Q: A tyrosine, the only aromatic residue at this site, sits on a strand of the target, a rhodanese-like domain-containing protein from Sphingomonas sp. The binder is an antibody Fv.

Target: MPKPLLSLTPEAVEARLRQGHALLIDIREDDEFARRHIAGSVSCPLSRFSAAALPERPGIDVVFLCRSGMRTATNAARLAEPVAGQGYVLEGGLD

Starting Fv: VH: QVQLVESGGGSVQPGRSLRLSCEASGFTFSIALMHWVRQPPGKGLEWVSSILGNGDRTAYADSVKGRFTISRDNARNSLYLQMNSLRLEDTAFYYCAKAAEIGLVIILLPYYWGQGTLVTVSS VL: QSVLTQPPSASGTPGQRVTISCSGSSSNIGENGAYWYQQLPGTAPKLLIYRNNKRPSGVPDRFSGSRSGTSASLAISGLRSEDEADYYCAAPDSSSDLRVVFGTGTKVTVL

Computed backbone of the complex, before any changes:
């Protein structure tokens, strides 16, 4: 049974990051991440995505992002599967 | 096309129970985030409860917490609201509603609504 | 439960522009954006605006929305008699993933 992701606004994500309750997972490819990324985000490119990059800690929300939101929407089932509990997507991606 | 049809409304005395049902069709029910929203006659909308597609997370308005239970049966495409210990202020039209999604990414608030079922609580 | 505050009524003549305010807080409109619903007499609500200013397919562009800080606004330009309805703002509440708050509602009358 596929598990959906919930969409969060940039402001909602920022609030969770300030509280130390969220981790951003950037699924863009390595060259995209190297050029520009949100400080503190974890690079986990979609081409080699695995559960190993995800935190196993209670109270930490996993929030996925890409450039525009398209890759996270298209791959939601695969991204959500290894997340314990509810996973999230940053609305609009890095843009 | 998305269809949501509520049933199970009626008149009951305070302290009694009712169970509302919502029959869904036209979409993949098992992934959909679903809501109950109520509206007292002549008054405004009040969110009551929500449930994720797999049922593992629910939320309730403070006014109903502990008395109402949202549930779903994905094999039957059905959403339920068990309403216990009913009070006069629970009198309302109860709407079943579905959030929108783009693939498996859910936008939380209601997009599709049923036509509602009336619950009247009176002595 | 918190509630979003709206004026109880607004009115205009055909062709005019009517605006409806919605006052919330950082935990709802500020962080999560505002949604707007139209409820015609005797019918279920219909989504007009999501995430502050986005229109679903089929909603005329004379309906528009905006957000400033913790407040939101719905504008109806080119007012028509069929716009006579109740209008509600809504937002997710950051206190939990699934919690929703609605506004108090505004009755729009077309004179």
């Amino acid at each position: 049974m596929p598990k959906p992701l919930l969409s969060l606004t940039p402001e909602a994500v920022e609030a969770r990051l300030r509280q130390g309750h969220a981790l951003l997972i950037d699924i863009r490819e390595d060259d995209e991440f190297a050029r520009r990324h949100i400080a503190g985000s974890v690079s986990c490119p979609l081409s080699r995505f695995s559960a190993a990059a995800l935190p196993e800690r209670p109270g930490i929300d996993v929030v996925f992002l890409c450039r525009s939101g398209m890759r996270t929407a298209t791959n939601a089932a695969r991204l959500a599967e290894p997340v314990a509990g509810q996973g999230y997507v940053l609305e609009g991606g890095l843009d | 096309q998305v269809q949501l049809v509520e049933s199970g409304g009626g008149s009951v005395q305070p302290g009694r129970s009712l169970r509302l049902s919502c029959e869904a069709s036209g979409f993949t029910f098992s992934i959909a985030l679903m809501h109950w929203v109520r509206q007292p006659p002549g008054k405004g909308l009040e969110w009551v409860s929500s449930i994720l597609g797999n049922g593992d997370r629910t939320a309730y308005a403070d006014s109903v917490k502990g008395r109402f239970t949202i549930s779903r049966d994905n094999a039957r495409n059905s959403l339920y609201l068990q309403m216990n210990s009913l009070r006069l202020e629970d009198t309302a039209f109860y709407y079943c509603a579905k959030a929108a999604e783009i693939g498996l990414v859910i936008i939380l608030l209601p997009y599709y609504w049923g036509q509602g079922t009336l619950v009247t609580v009176s002595s | 439960q918190s509630v979003l505050t709206q004026p109880p009524s607004a009115s205009g003549t055909p062709g005019q522009r009517v605006t409806i305010s919605c006052s919330g807080s950082s935990s709802n409109i500020g962080e999560n954006g505002a949604y707007w619903y139209q409820q015609l007499p005797g019918t279920a609500p219909k989504l007009l605006i999501y995430r502050n200013n986005k229109r679903p397919s089929g909603v005329p562009d004379r309906f528009s929305g905006s957000r400033s800080g913790t407040s939101a606004s719905l504008a109806i330009s080119g007012l028509r008699s069929e716009d006579e309805a109740d209008y509600y703002c809504a937002a997710p509440d950051s206190s939990s993933d699934l919690r929703v708050v609605f506004g108090t509602g505004t009755k729009v009358t077309v004179l």

How are mutants compared?

A: Each is set against the parent, the best design so far. Structures and outcomes alike are computed, with effects on binding read from predicted interfaces. Numbering is sequential along each chain. HC and LC mark the antibody's heavy and light chains, and unprefixed residues are the target's.

Q: What about HC R57→K with LC R51→W? HC R57, in CDR-H2, grazes Q86 and Y88; LC R51, in CDR-L2, hydrogen-bonds to S7, touches T9 and salt-bridges E91.

A: This scores below the parent, with no reliable pose. Tryptophan cannot form that salt bridge, a plausible cause.

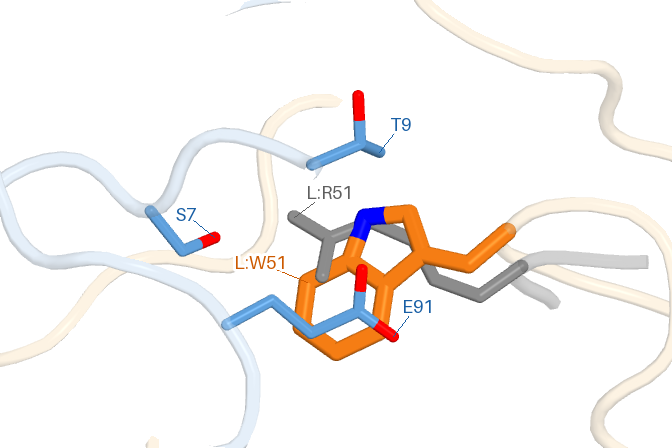
LC R51→W beside S7, T9 and E91, with the old side chain gray, the new orange and target residues blue. These views use one predicted model apiece and draw its polar contacts as dashes; the text goes by what most predictions agree on, which may be fewer bonds.

Q: And HC S30→T with HC I107→Y? The CDR-H1 serine touches M1; the CDR-H3 isoleucine has no steady partner.

A: The mutant scores above the parent and replaces it. HC T30 only brushes M1, but HC Y107 lies against S7 and E91, so the ring's reach may be what helps.

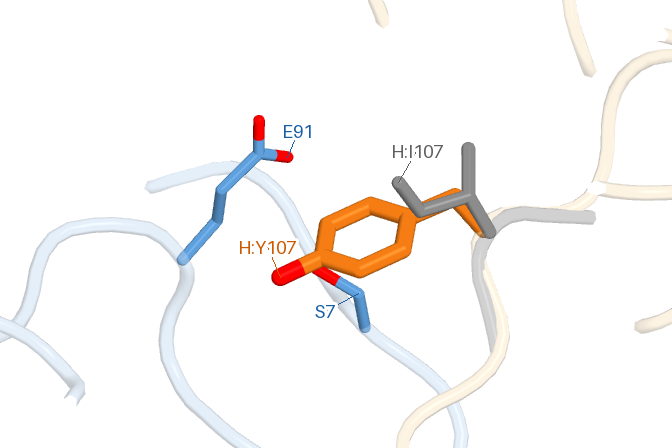
HC I107→Y near S7 and E91.

Q: HC V105→L and HC Y107→G? The valine nestles among S7, A73 and V89, and the tyrosine covers S7 and E91.

A: Far below the parent, without a dependable pose. Removing the ring while reshaping its neighbor probably undermines the loop's fit.

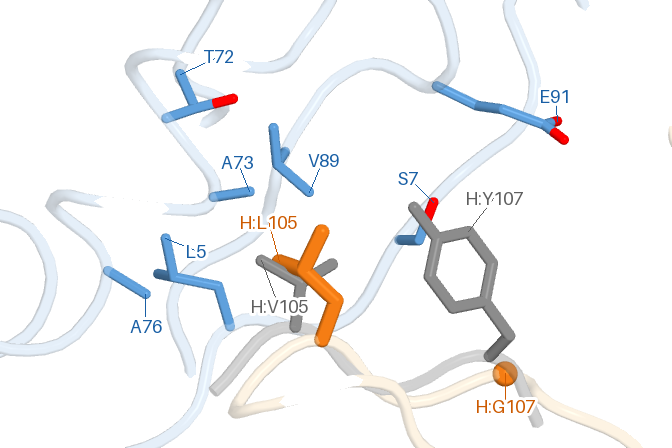
HC V105→L and HC Y107→G near S7, A73, V89 and E91.

Q: HC L104 contacts P2, A76 and A77 and pairs backbones with L5. LC E31, in CDR-L1, makes backbone hydrogen bonds to T9 and A12. What of HC L104→Q and LC E31→H?

A: They score below the parent. The backbone bonds survive and the histidine touches E11, but glutamine leaves both alanines and HC Y107 loses E91. That lost packing may outweigh gains elsewhere.

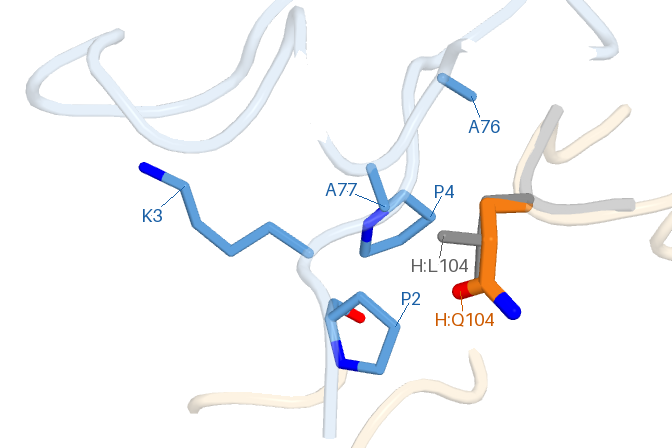
HC L104→Q near P2, A76 and A77.

Q: Suppose the same leucine and its neighbor on S7, A73 and V89 take HC L104→F and HC V105→I?

A: The mutant scores level with the parent, which stays. Phenylalanine meets P2, P4 and A77; isoleucine meets L5, A73, A76 and V89. The extra bulk seems merely to trade contacts.

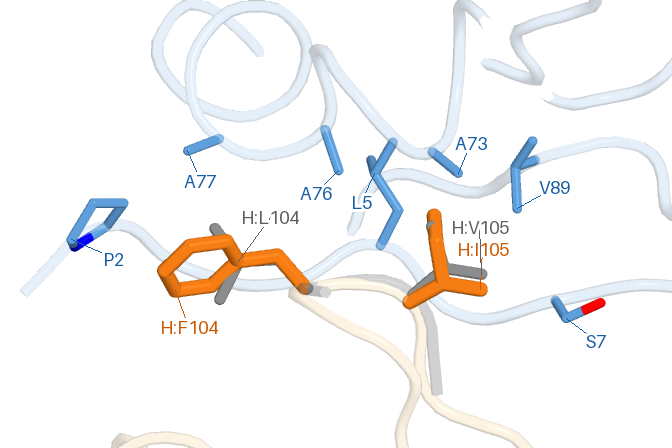
HC L104→F and HC V105→I near P2, L5, A73, A76 and V89.

Q: HC I102→R, HC L104→G and HC I106→V? HC I102 skims A73, HC L104 touches P2, A76 and A77, and HC I106 rests on P4 and L6, pairing backbones with L5 and S7.

A: This scores far above the parent and is carried forward. Arginine reaches G69 and A73 and hydrogen-bonds to the S68 backbone. Valine keeps isoleucine's contacts, while glycine bonds to the backbones of both L5 and A73. Glycine may let the loop settle closer, though no swap is tested alone.

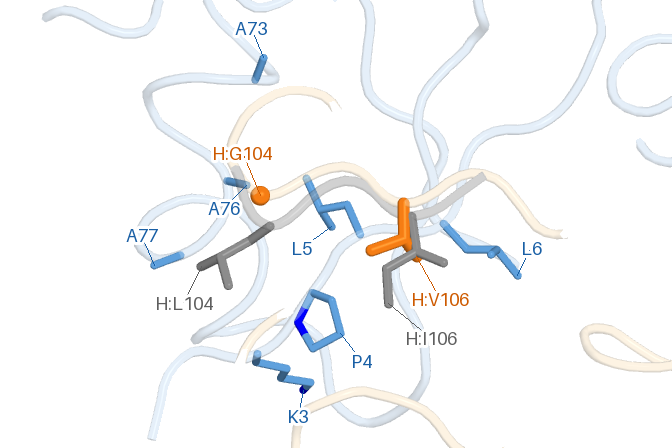
HC L104→G and HC I106→V near P4, L5, L6 and A73.

Q: How about HC V106→M, at that contact with P4 through S7, plus LC E31→H, at the backbone bond to T9?

A: The pair falls far below the parent. Both keep those contacts, but the pose shifts, HC R102 loses S68, and two CDR-H2 residues leave P4. Methionine's length may displace the loop, although the histidine also appears in an earlier unfavorable mutant.

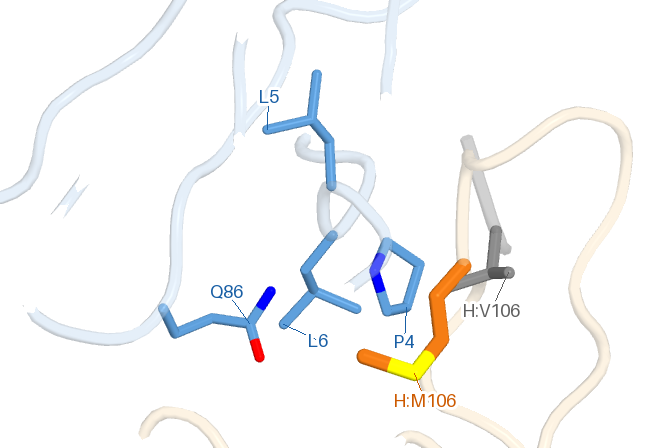
HC V106→M near P4, L5 and L6.

Q: HC R102→Q and LC L98→R? The arginine engages S68, G69 and A73; the CDR-L3 leucine grazes L6.

A: Far below the parent, and no clear pose emerges. Shortening the arginine or placing charge beside hydrophobic L6 could be responsible.

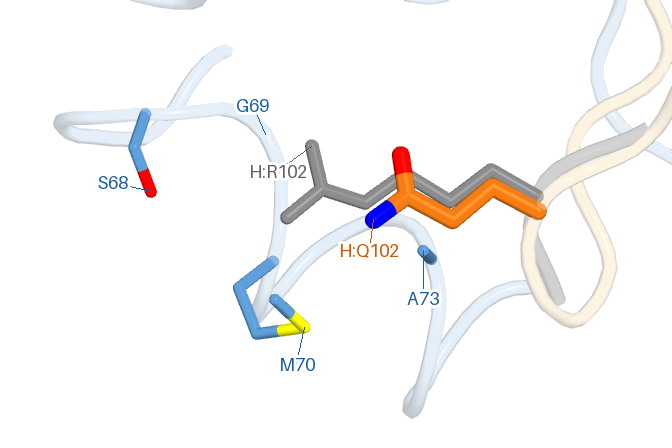
HC R102→Q near S68, G69 and A73.

Q: HC A32, in CDR-H1, has no steady contact, and HC R57 brushes Q86 and Y88. What do HC A32→S and HC R57→N do?

A: Together they score above the parent and become the new one. Serine still has no steady partner, but asparagine hydrogen-bonds to Q86, and HC V105 regains a contact with A73. The shorter amide may suit that spacing.

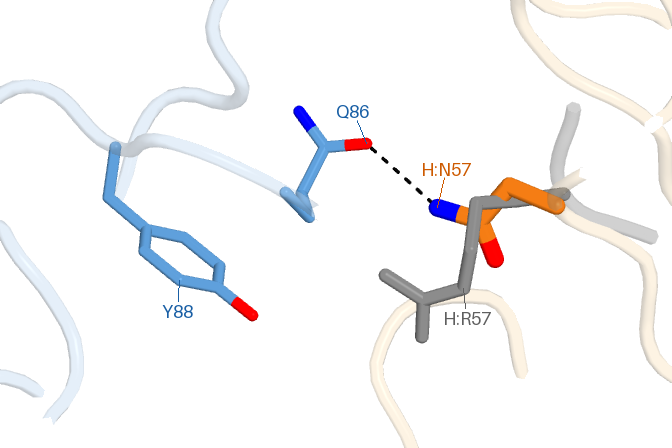
HC R57→N near Q86 and Y88.

Q: HC R102→Y with LC D97→P? The arginine now just rests on A73. The CDR-L3 aspartate salt-bridges R16, hydrogen-bonds to Y88 and lies against L6.

A: The result is below the parent. Tyrosine keeps A73, whereas proline scarcely reaches L6 and Y88, so the missing polar bonds are the likelier cause.

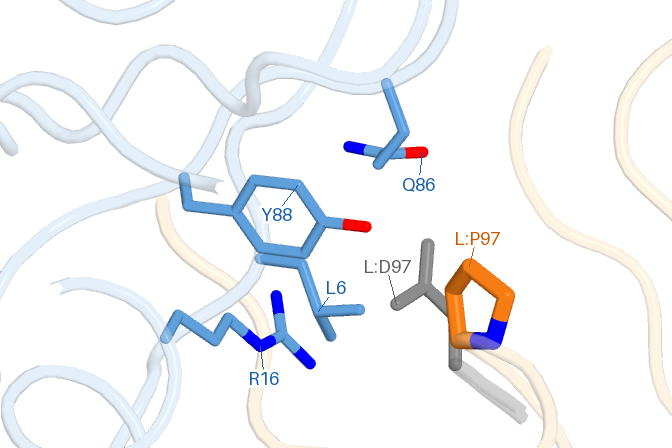
LC D97→P near L6, R16 and Y88.

Q: HC V106→L, LC R51→Y and LC L98→V? HC V106 pairs with L5 and S7 and touches L6, LC R51 holds T9 and E91, and LC L98 skims L6.

A: The trio scores far below the parent, with no trustworthy pose. It sacrifices the E91 salt bridge and valine's strand-favoring β-branch, and either could matter.

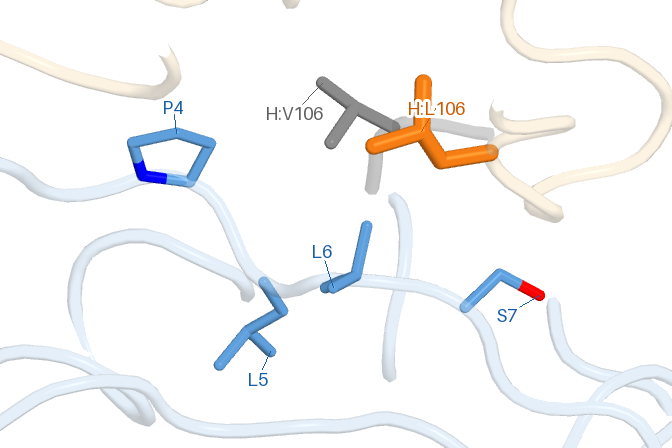
HC V106→L near L5, L6 and S7, overlaid on the parent's pose.

Q: HC N57→I, HC R102→M and LC N32→D? The old residues respectively bond to Q86, rest on A73, and graze T9 and A12.

A: This lands far below the parent, its placement uncertain. Isoleucine's side chain cannot hydrogen-bond to Q86, and the other swaps make the binder more negative near an acidic patch, so several causes are possible.

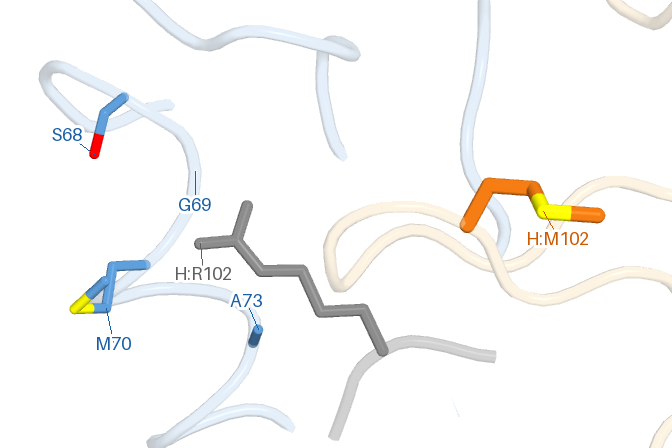
HC R102→M near S68, G69 and A73, overlaid on the parent's pose.

Q: What about HC G103→A, HC G104→N and HC V105→P? HC G103 brushes A73, HC G104 bonds to L5 and A73, and HC V105 contacts S7, A73 and V89.

A: They score far below the parent and yield no convincing pose. Replacing two glycines and adding proline probably restricts the backbone shape this loop needs.

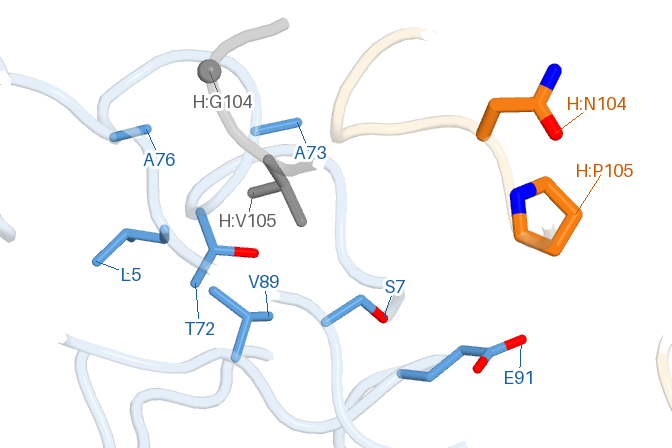
HC G104→N and HC V105→P near L5, S7, A73 and V89, overlaid on the parent's pose.

Q: LC G30→V and LC R51→D? The CDR-L1 glycine grazes E11, while the arginine touches T9 and salt-bridges E91.

A: Far below the parent. Valine still only grazes E11, but aspartate puts negative charge beside E91, and the framework's LC R67 loses its salt bridge to E11. Repulsion is the likely problem.

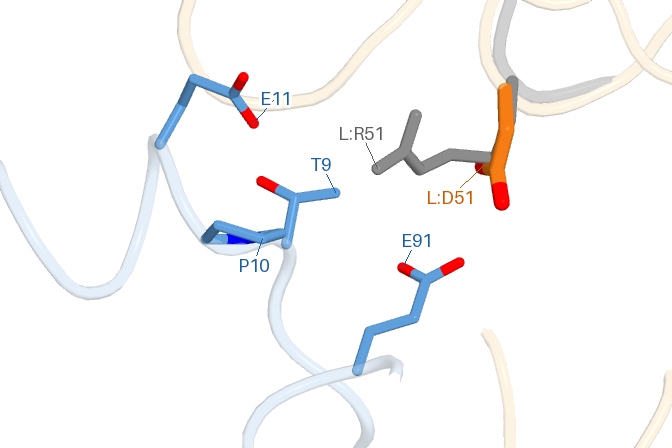
LC R51→D near T9, E11 and E91.

Q: LC E31→M, LC D97→Q and LC L98→V? LC E31 bonds to T9 and A12 and touches A15, LC D97 holds L6, R16 and Y88, and LC L98 brushes L6.

A: The mutant scores far below the parent. Methionine keeps the T9 bond and touches A12 and A15, but loses the A12 hydrogen bond. Neither CDR-L3 replacement makes steady contact, again suggesting the aspartate matters.

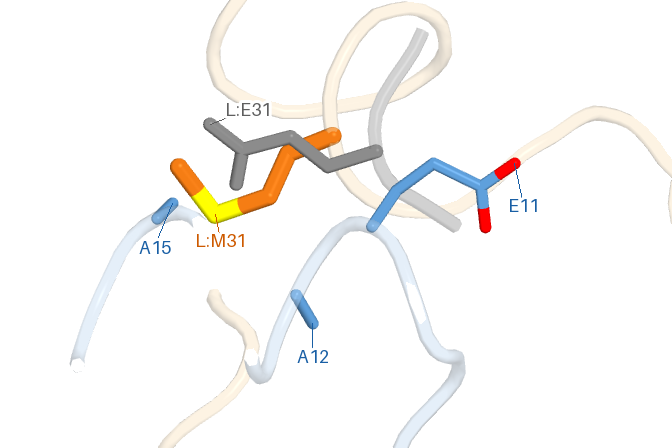
LC E31→M near E11, A12 and A15.

Q: Which design is best overall?

A: The one carrying HC S30→T, HC A32→S, HC R57→N, HC I102→R, HC L104→G, HC I106→V and HC I107→Y, with the LC unchanged. It scores far above the start, and its interface is confidently predicted.

Final Fv: VH: QVQLVESGGGSVQPGRSLRLSCEASGFTFTISLMHWVRQPPGKGLEWVSSILGNGDNTAYADSVKGRFTISRDNARNSLYLQMNSLRLEDTAFYYCAKAAERGGVVYLLPYYWGQGTLVTVSS VL: QSVLTQPPSASGTPGQRVTISCSGSSSNIGENGAYWYQQLPGTAPKLLIYRNNKRPSGVPDRFSGSRSGTSASLAISGLRSEDEADYYCAAPDSSSDLRVVFGTGTKVTVL

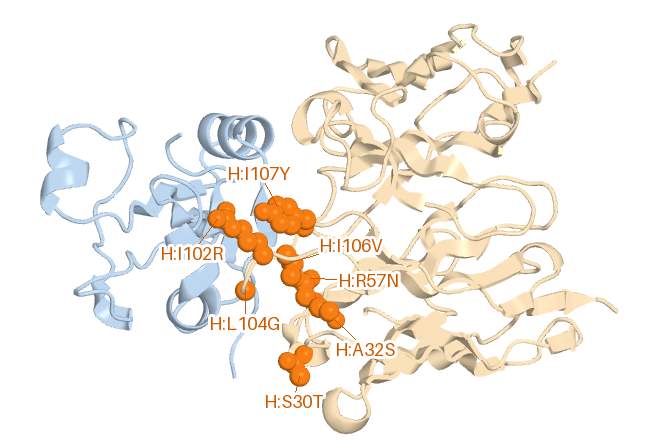
The final complex, target pale blue and binder pale orange, with side chains that differ from the start as orange spheres.

Q: What does this target want from a binder?

A: The predictions favor a CDR-H3 that pairs backbones with L5 and S7: glycine at HC 104, compact β-branched residues at HC 105 and 106, and tyrosine at HC 107 over S7 and E91. Arginine at HC 102 lies against A73, and asparagine at HC 57 bonds to Q86.

The LC supplies complementary charge, with LC R51 opposite E91, LC R67 opposite E11, and LC D97 engaging R16 and Y88, while LC E31 makes backbone bonds to T9 and A12.

The predictions disfavor acid beside E91, losing those salt bridges, longer side chains at HC 106 and a stiffened CDR-H3 tip. Because the swaps come in groups, each single-position preference remains an inference.